# A nanobody against a Bacteroidota nucleotidyltransferase domain-containing protein

Target sequence: MENTLNSLISSLKLLSNNKCYLFGSIIDENRNLKNDIDILILYKNENEPKIIREKLDQILILFPIHIIFLTYEEEDELNFIQRVNAVLI

Starting nanobody, numbered sequentially: QVQLQESGGGLVQAGGSLRLSCAASGYTSSIYGMGWYRQAPGKEREFVAAINRVGLILYADSVKGRFTISRDNAKNTVYLQMNSLKPEDTAVYYCAAGSRYRGIEFYWGQGTQVTVSS

The two are predicted to dock like this:
Amino acid sequence: MENTLNSLISSLKLLSNNKCYLFGSIIDENRNLKNDIDILILYKNENEPKIIREKLDQILILFPIHIIFLTYEEEDELNFIQRVNAVLI
Amino acid sequence: QVQLQESGGGLVQAGGSLRLSCAASGYTSSIYGMGWYRQAPGKEREFVAAINRVGLILYADSVKGRFTISRDNAKNTVYLQMNSLKPEDTAVYYCAAGSRYRGIEFYWGQGTQVTVSS
Repeated sequence: MENTLNSLISSLKLLSNNKCYLFGSIIDENRNLKNDIDILILYKNENEPKIIREKLDQILILFPIHIIFLTYEEEDELNFIQRVNAVLI
Repeated sequence: QVQLQESGGGLVQAGGSLRLSCAASGYTSSIYGMGWYRQAPGKEREFVAAINRVGLILYADSVKGRFTISRDNAKNTVYLQMNSLKPEDTAVYYCAAGSRYRGIEFYWGQGTQVTVSS
């Protein structure tokens, strides 16, 4: 069985009601990094971050993942995606 | 690259015990978490248990209290002690590892068969 970035991406795509982005050192060409995997998840309802973390617990145990949650309104105000050159999953 | 080698599977009667081992080799310093999944015929592969470098452990509800995961950091090996085995535990058990060497890499072993007879 081959293992790739696609397995992680597929798990994140199960969050079909949320836009998910990679950012930080994981998208950098300096691939000798031991830093956390930085993920941004956009959401609408305030209960979603807890539910999403619970759905992702099997991934979170295997990878050093740091998740930032922003509402769509917060992202419109902050423009975080452009600032950090985040890449849509 | 990371390679995973499983061992310890076999046939056991219900109520019995087995201990699975998974040894990692290659770029093992990049491994954060290791664990076990299983797949029964006609079913999707499902999570069983995992442990990571910061000492967090997660079990599937179906195995809590019966299975114990542990890790020998010096050997880059994880173990799954399976007690009180039931026929529904019959499956191919796969070792899995998460690695962050050149991106995000998820590695699987070849699997080891566990068969629990009634």

All complexes were modelled, so every structure and binding outcome is a prediction rather than a measurement.

## CDR1 and CDR3 around target Phe63

Trial 1 mutated the binder's tyrosine 32 to phenylalanine and phenylalanine 106 to isoleucine, and predicted affinity fell relative to the starting design, the first incumbent. Tyr32 in CDR1 had lain against target Ile61, Leu62, Phe63 and Pro64, and Phe106 in CDR3 against target Asn3, Leu62 and Phe63. Both replacements were hydrophobic, yet the variant had no reliable pose to show what was lost.

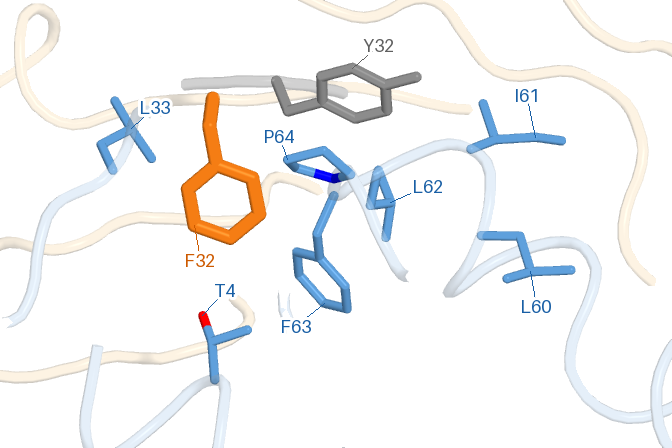
Tyrosine 32 to phenylalanine beside target Ile61 to Pro64, with the old side chain gray, the new one orange and the target blue. Here and below, any dashes link polar atoms that lie close in one sampled model; only those that persist from model to model count as bonds in the text.

Trial 2 changed tyrosine 32 to glutamine and arginine 100 to serine, and the variant was predicted to bind much more weakly. Arg100 in CDR3 had hydrogen-bonded to the backbone of target Asn35 while touching Ile37 and Pro64. The new pose was uncertain, but smaller polar residues would probably cover this largely nonpolar surface poorly.

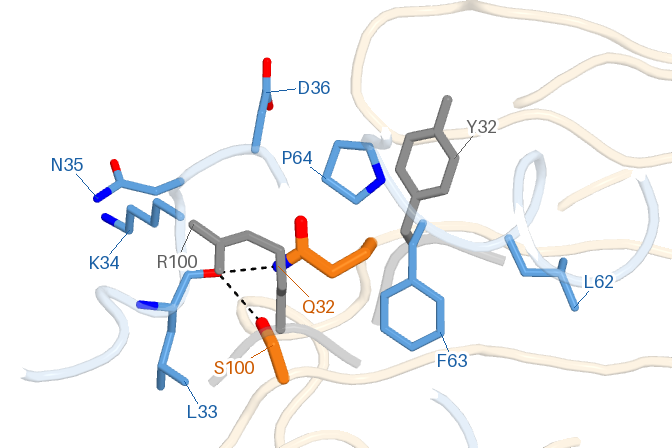
Tyrosine 32 to glutamine and arginine 100 to serine, near target Asn35, Phe63 and Pro64.

With arginine 100 to isoleucine and phenylalanine 106 to isoleucine in trial 3, predicted affinity fell sharply. Isoleucine could supply neither the arginine's hydrogen bond nor a flat ring against target Phe63. Without a dependable pose, neither loss could be singled out.

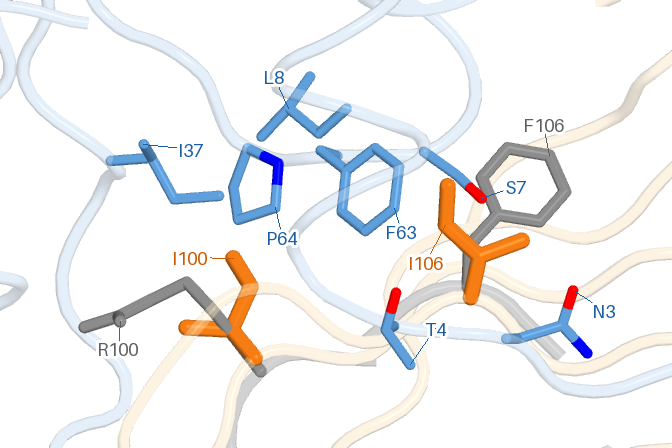
Arginine 100 and phenylalanine 106 to isoleucine, overlaid on the incumbent's pose near target Ile37, Phe63 and Pro64.

Trial 4 paired arginine 100 to isoleucine with isoleucine 104 to valine. Predicted affinity rose, and this variant became the incumbent. Ile100 kept the packing against target Asn35, Ile37 and Pro64, so the hydrogen bond appeared dispensable. The shorter Val104, also in CDR3, gave up target Leu8 and Ile26 but retained Leu5, Ile37 and Phe63, and gained packing and a backbone hydrogen bond with Thr4. Binder Arg45 and Phe106 lost contact with target Met1 and Asn3, respectively. Since Ile100 was acceptable here, Ile106 became the likelier liability in trial 3.

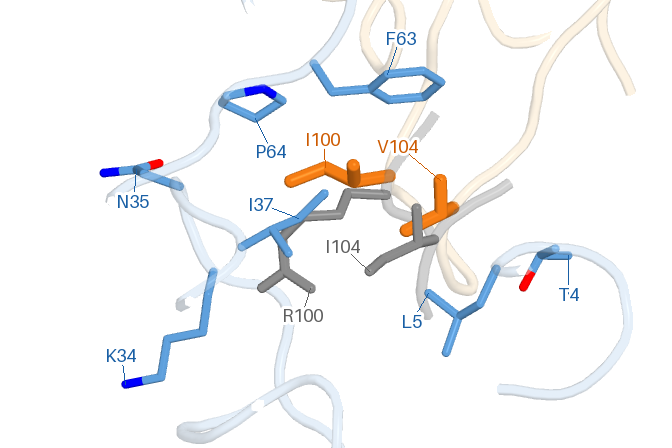
Isoleucine 104 to valine and arginine 100 to isoleucine, among target Thr4, Leu5, Asn35, Ile37 and Phe63.

Trial 5 applied tyrosine 32 to phenylalanine and phenylalanine 106 to isoleucine to the new incumbent, and predicted affinity dropped steeply. No trustworthy pose emerged. Every variant carrying Ile106 had now lost ground, suggesting that branching close to the backbone fitted badly beside target Leu62 and Phe63.

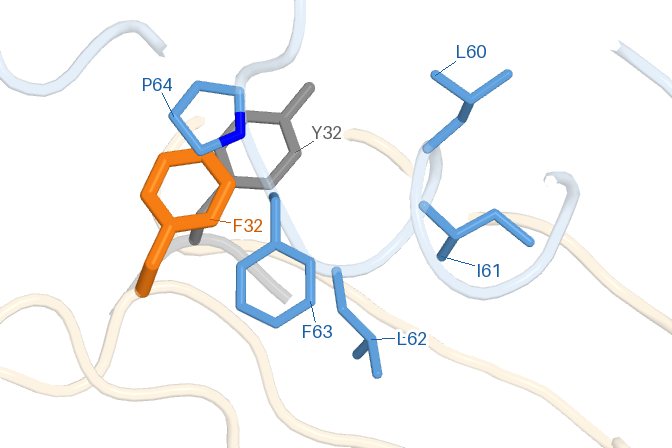
Tyrosine 32 to phenylalanine beside target Leu60 to Pro64.

## The loops facing target Thr4 and Ile61

Trial 6 combined leucine 56 to aspartate and isoleucine 57 to methionine in CDR2 with arginine 102 to glutamate and phenylalanine 106 to leucine in CDR3. The variant was predicted to bind more tightly and replaced the incumbent. Binder positions 56 and 57 still only grazed target Ile61, and position 102 lost its faint contact with target Arg31. Leu106 left target Leu62 but kept Phe63, and added packing and a backbone hydrogen bond with Thr4. Binder Asn52 lost its hydrogen bond to Ile61. Leucine, which branches farther out than isoleucine, plausibly fitted better, although its contribution was not isolated.

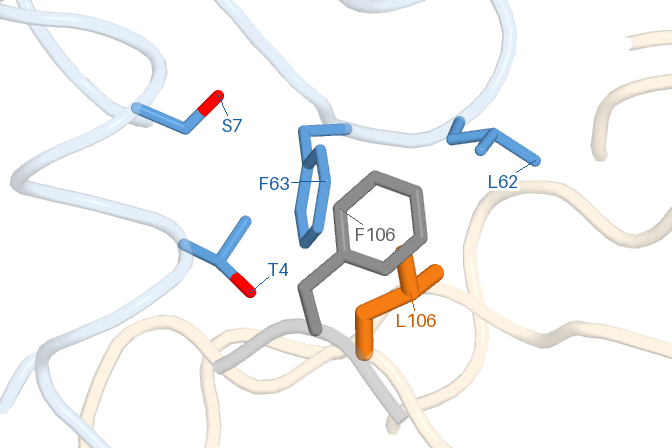
Phenylalanine 106 to leucine near target Thr4, Leu62 and Phe63.

In trial 7, glycine 33 to isoleucine, alanine 50 to threonine, valine 104 to histidine and glutamate 105 to leucine together lowered predicted affinity greatly. Gly33 in CDR1 had made a backbone-to-backbone hydrogen bond with target Leu62, while Ala50 in CDR2 touched target Ile61 and Glu105 in CDR3 touched target Met1. The pose was unresolved, but added bulk may have obstructed the close backbone approach, and histidine was a polar substitute for valine in a hydrophobic site.

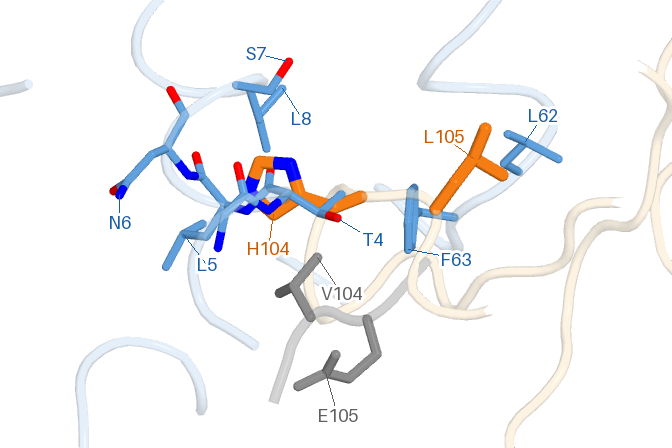
Valine 104 to histidine and glutamate 105 to leucine, overlaid on the incumbent's pose near target Thr4, Leu5 and Phe63.

Trial 8 introduced glycine 33 to valine, glycine 35 to arginine, serine 99 to arginine and tyrosine 101 to histidine, and was predicted to bind far more weakly. In CDR1, Gly35 had brushed target Leu62. In CDR3, Ser99 had brushed target Phe63 and Tyr101 had no stable contact. No pose was secure, though enlarging both glycines could have crowded Leu62.

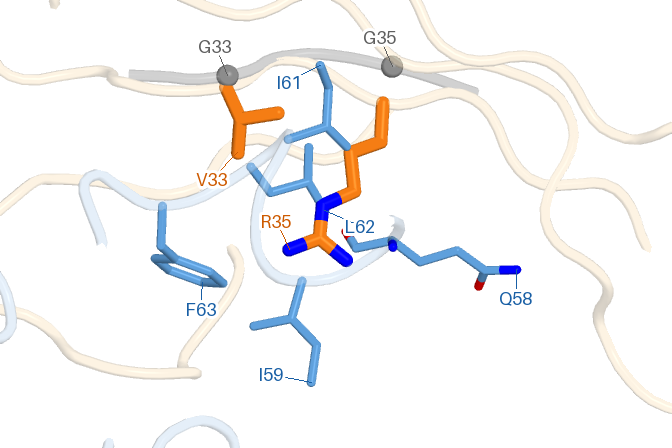
Glycine 35 to arginine and glycine 33 to valine, overlaid on the incumbent's pose near target Ile61 and Leu62.

Leucine 58 to asparagine and valine 104 to glutamine, in trial 9, caused a large fall in predicted affinity. Binder Leu58 in CDR2 had rested on target Asp57, Gln58 and Ile61, and Val104 on target Thr4, Leu5, Ile37 and Phe63. The variant could not be placed reliably, but amides would be expected to replace this hydrophobic packing poorly.

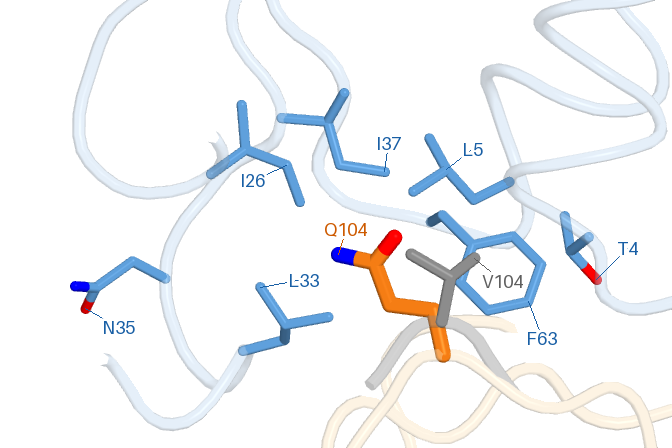
Valine 104 to glutamine among target Leu5, Ile37 and Phe63.

Trial 10 changed leucine 58 to serine and leucine 106 to glutamine, and predicted affinity again fell markedly. Binder Ser58 gained a hydrogen bond to target Asp57 and still touched Ile61, but lost its packing on Asp57 and Gln58. Gln106 still touched target Thr4 but lost both the backbone hydrogen bond and the contact with Phe63. The new polar interaction apparently could not repay these losses.

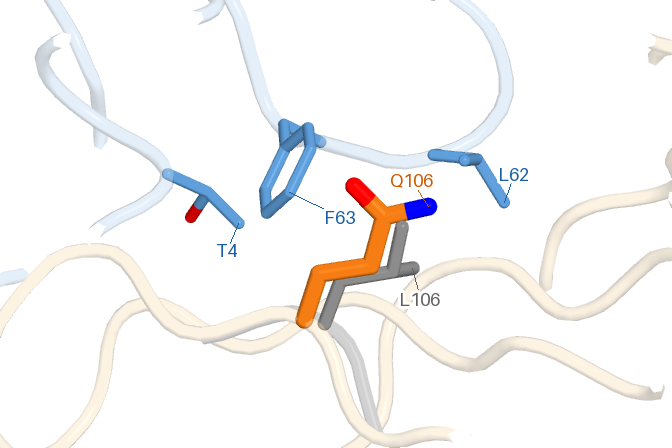
Leucine 106 to glutamine beside target Thr4, Leu62 and Phe63.

## Around the target segment from Ile61 to Pro64

Trial 11 made asparagine 52 to isoleucine, glycine 98 to tyrosine, valine 104 to tyrosine and leucine 106 to serine. Predicted binding was much weaker. Asn52 in CDR2 had touched target Ile61, and Gly98 in CDR3 had skimmed target Leu62 and Phe63. The tyrosines may have overfilled their sites while serine left Phe63 uncovered, but no credible pose confirmed this.

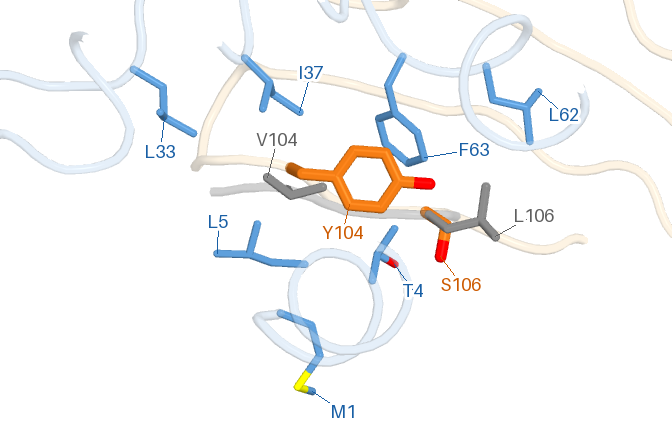
Valine 104 to tyrosine and leucine 106 to serine, overlaid on the incumbent's pose near target Thr4, Leu5 and Phe63.

Predicted affinity also fell heavily in trial 12, with tyrosine 32 to arginine and glycine 98 to valine. The pose was uncertain. Arginine would bring a charge to the nonpolar surface that Tyr32 had covered, and valine might crowd target Leu62 and Phe63.

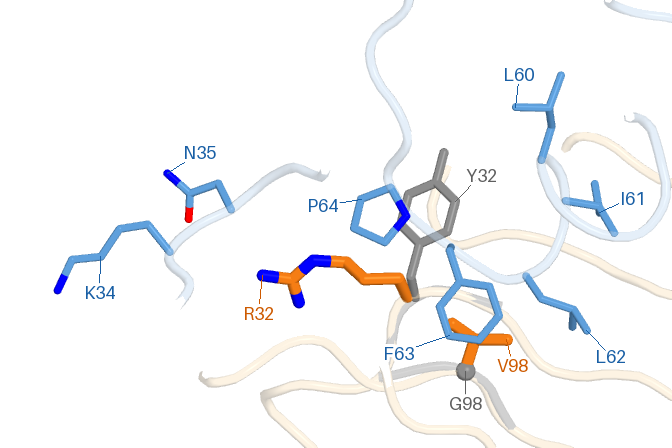
Tyrosine 32 to arginine and glycine 98 to valine, overlaid on the incumbent's pose near target Ile61 to Pro64.

Trial 13 combined tyrosine 32 to arginine, glycine 35 to isoleucine, isoleucine 100 to valine and tyrosine 101 to proline, and was predicted to bind far more weakly. Ile100 had spanned target Lys34 to Ile37 and Pro64. Valine might cover less of this patch and proline might distort CDR3, adding to the aromatic loss at position 32 and the bulk at 35. No dependable pose separated these possibilities.

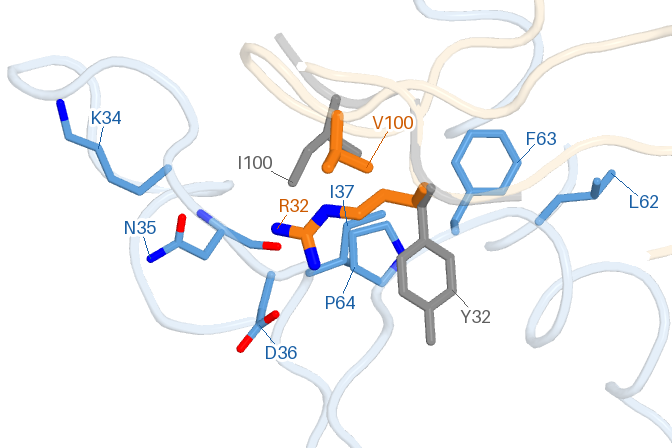
Tyrosine 32 to arginine and isoleucine 100 to valine, overlaid on the incumbent's pose near target Asn35, Ile37 and Pro64.

Trial 14 brought tyrosine 32 to isoleucine, aspartate 56 to phenylalanine, glutamate 105 to methionine and leucine 106 to phenylalanine, with a large drop in predicted affinity and no reliable pose. Phe106 had served in earlier incumbents, and positions 56 and 105 lay at the interface's edge. Losing the ring against target Ile61 to Pro64 was therefore a plausible cause, suggesting that position 32 needed more than hydrophobicity.

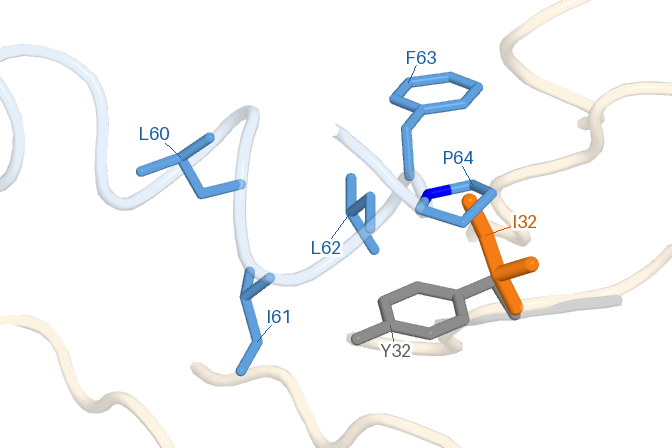
Tyrosine 32 to isoleucine, overlaid on the incumbent's pose beside target Leu60 to Pro64.

In trial 15, tyrosine 32 to phenylalanine and glutamate 105 to glycine raised predicted affinity, giving a new incumbent. Phe32 kept the tyrosine's contacts, so the hydroxyl seemed unnecessary, which further implicated Ile106 in trials 1 and 5. Gly105 exchanged packing on target Met1 for light contact with Met1 to Thr4 and Phe63. Binder Leu106 gained a backbone-to-backbone hydrogen bond with target Glu2, and Asn52 recovered its bond to the Ile61 backbone, while Val104 stopped packing on Thr4. Glycine may have let CDR3 settle along the target's N-terminus, though the mutations were not tested singly.

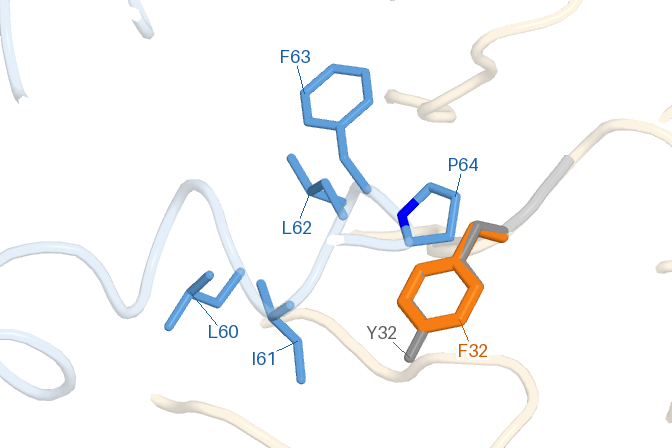
Tyrosine 32 to phenylalanine against target Leu60 to Pro64.

Trial 16 mutated alanine 50 to serine and asparagine 52 to tyrosine, and the variant was predicted to bind much more weakly. Both residues had touched target Ile61. The pose was unresolved, but serine added polarity beside a hydrophobic side chain, and tyrosine was probably too long to preserve the asparagine's hydrogen bond.

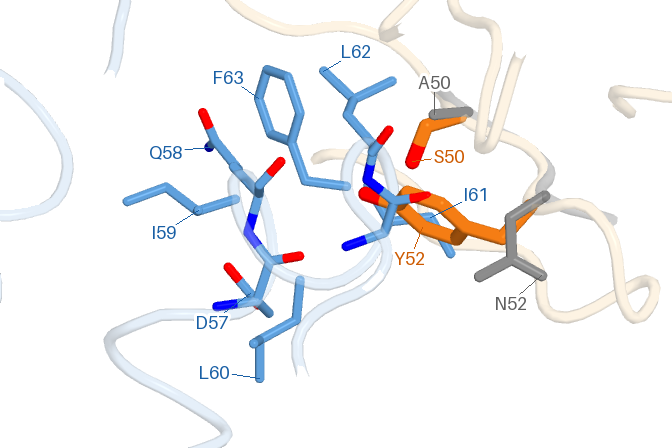
Asparagine 52 to tyrosine and alanine 50 to serine, overlaid on the incumbent's pose near target Gln58 and Ile61.

## The interface as a whole

The best design came from trial 15 and retained the mutations of trials 4 and 6. It had a confidently modelled interface and was predicted to bind far more tightly than the starting nanobody.

Final sequence: QVQLQESGGGLVQAGGSLRLSCAASGYTSSIFGMGWYRQAPGKEREFVAAINRVGDMLYADSVKGRFTISRDNAKNTVYLQMNSLKPEDTAVYYCAAGSIYEGVGLYWGQGTQVTVSS

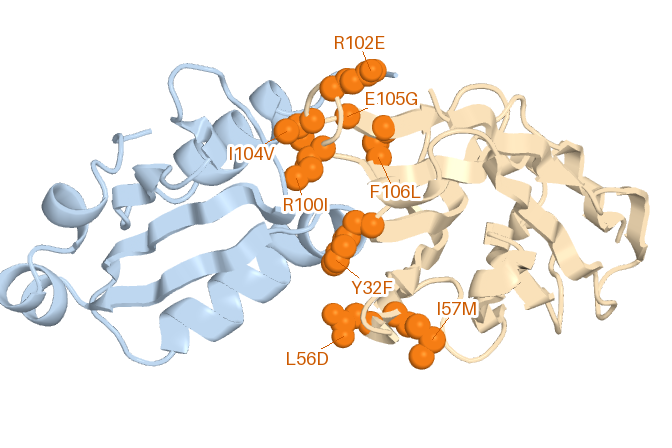
The final complex, with the target pale blue, the binder pale orange and the side chains that differ from the start as orange spheres.

The predictions favored hydrophobic coverage of target Ile61 to Pro64, supported by backbone hydrogen bonds. On the binder, this meant an aromatic ring at 32, glycine at 33 against Leu62, and Ala50, Asn52 and Leu58 around Ile61. Framework residues Tyr37 and Phe47 added packing on target Leu62 and Gln58.

In CDR3, the favored set was isoleucine at 100 against target Ile37 and Pro64, valine at 104 among Leu5, Ile37 and Phe63, glycine at 105, and leucine at 106 against Thr4 and Phe63. The backbones of 104 and 106 paired with target Thr4 and Glu2, while binder Tyr107 touched Met1 and Trp108 hydrogen-bonded to Glu2. The peripheral binder positions 56 and 102 tolerated acidic residues.

The predictions disfavored nonaromatic residues at 32, polar residues at 58, 104 and 106, isoleucine at 106, and larger side chains at 33, 35, 50, 52 and 98. Because mutations always came in groups, these preferences remain inferences from combinations.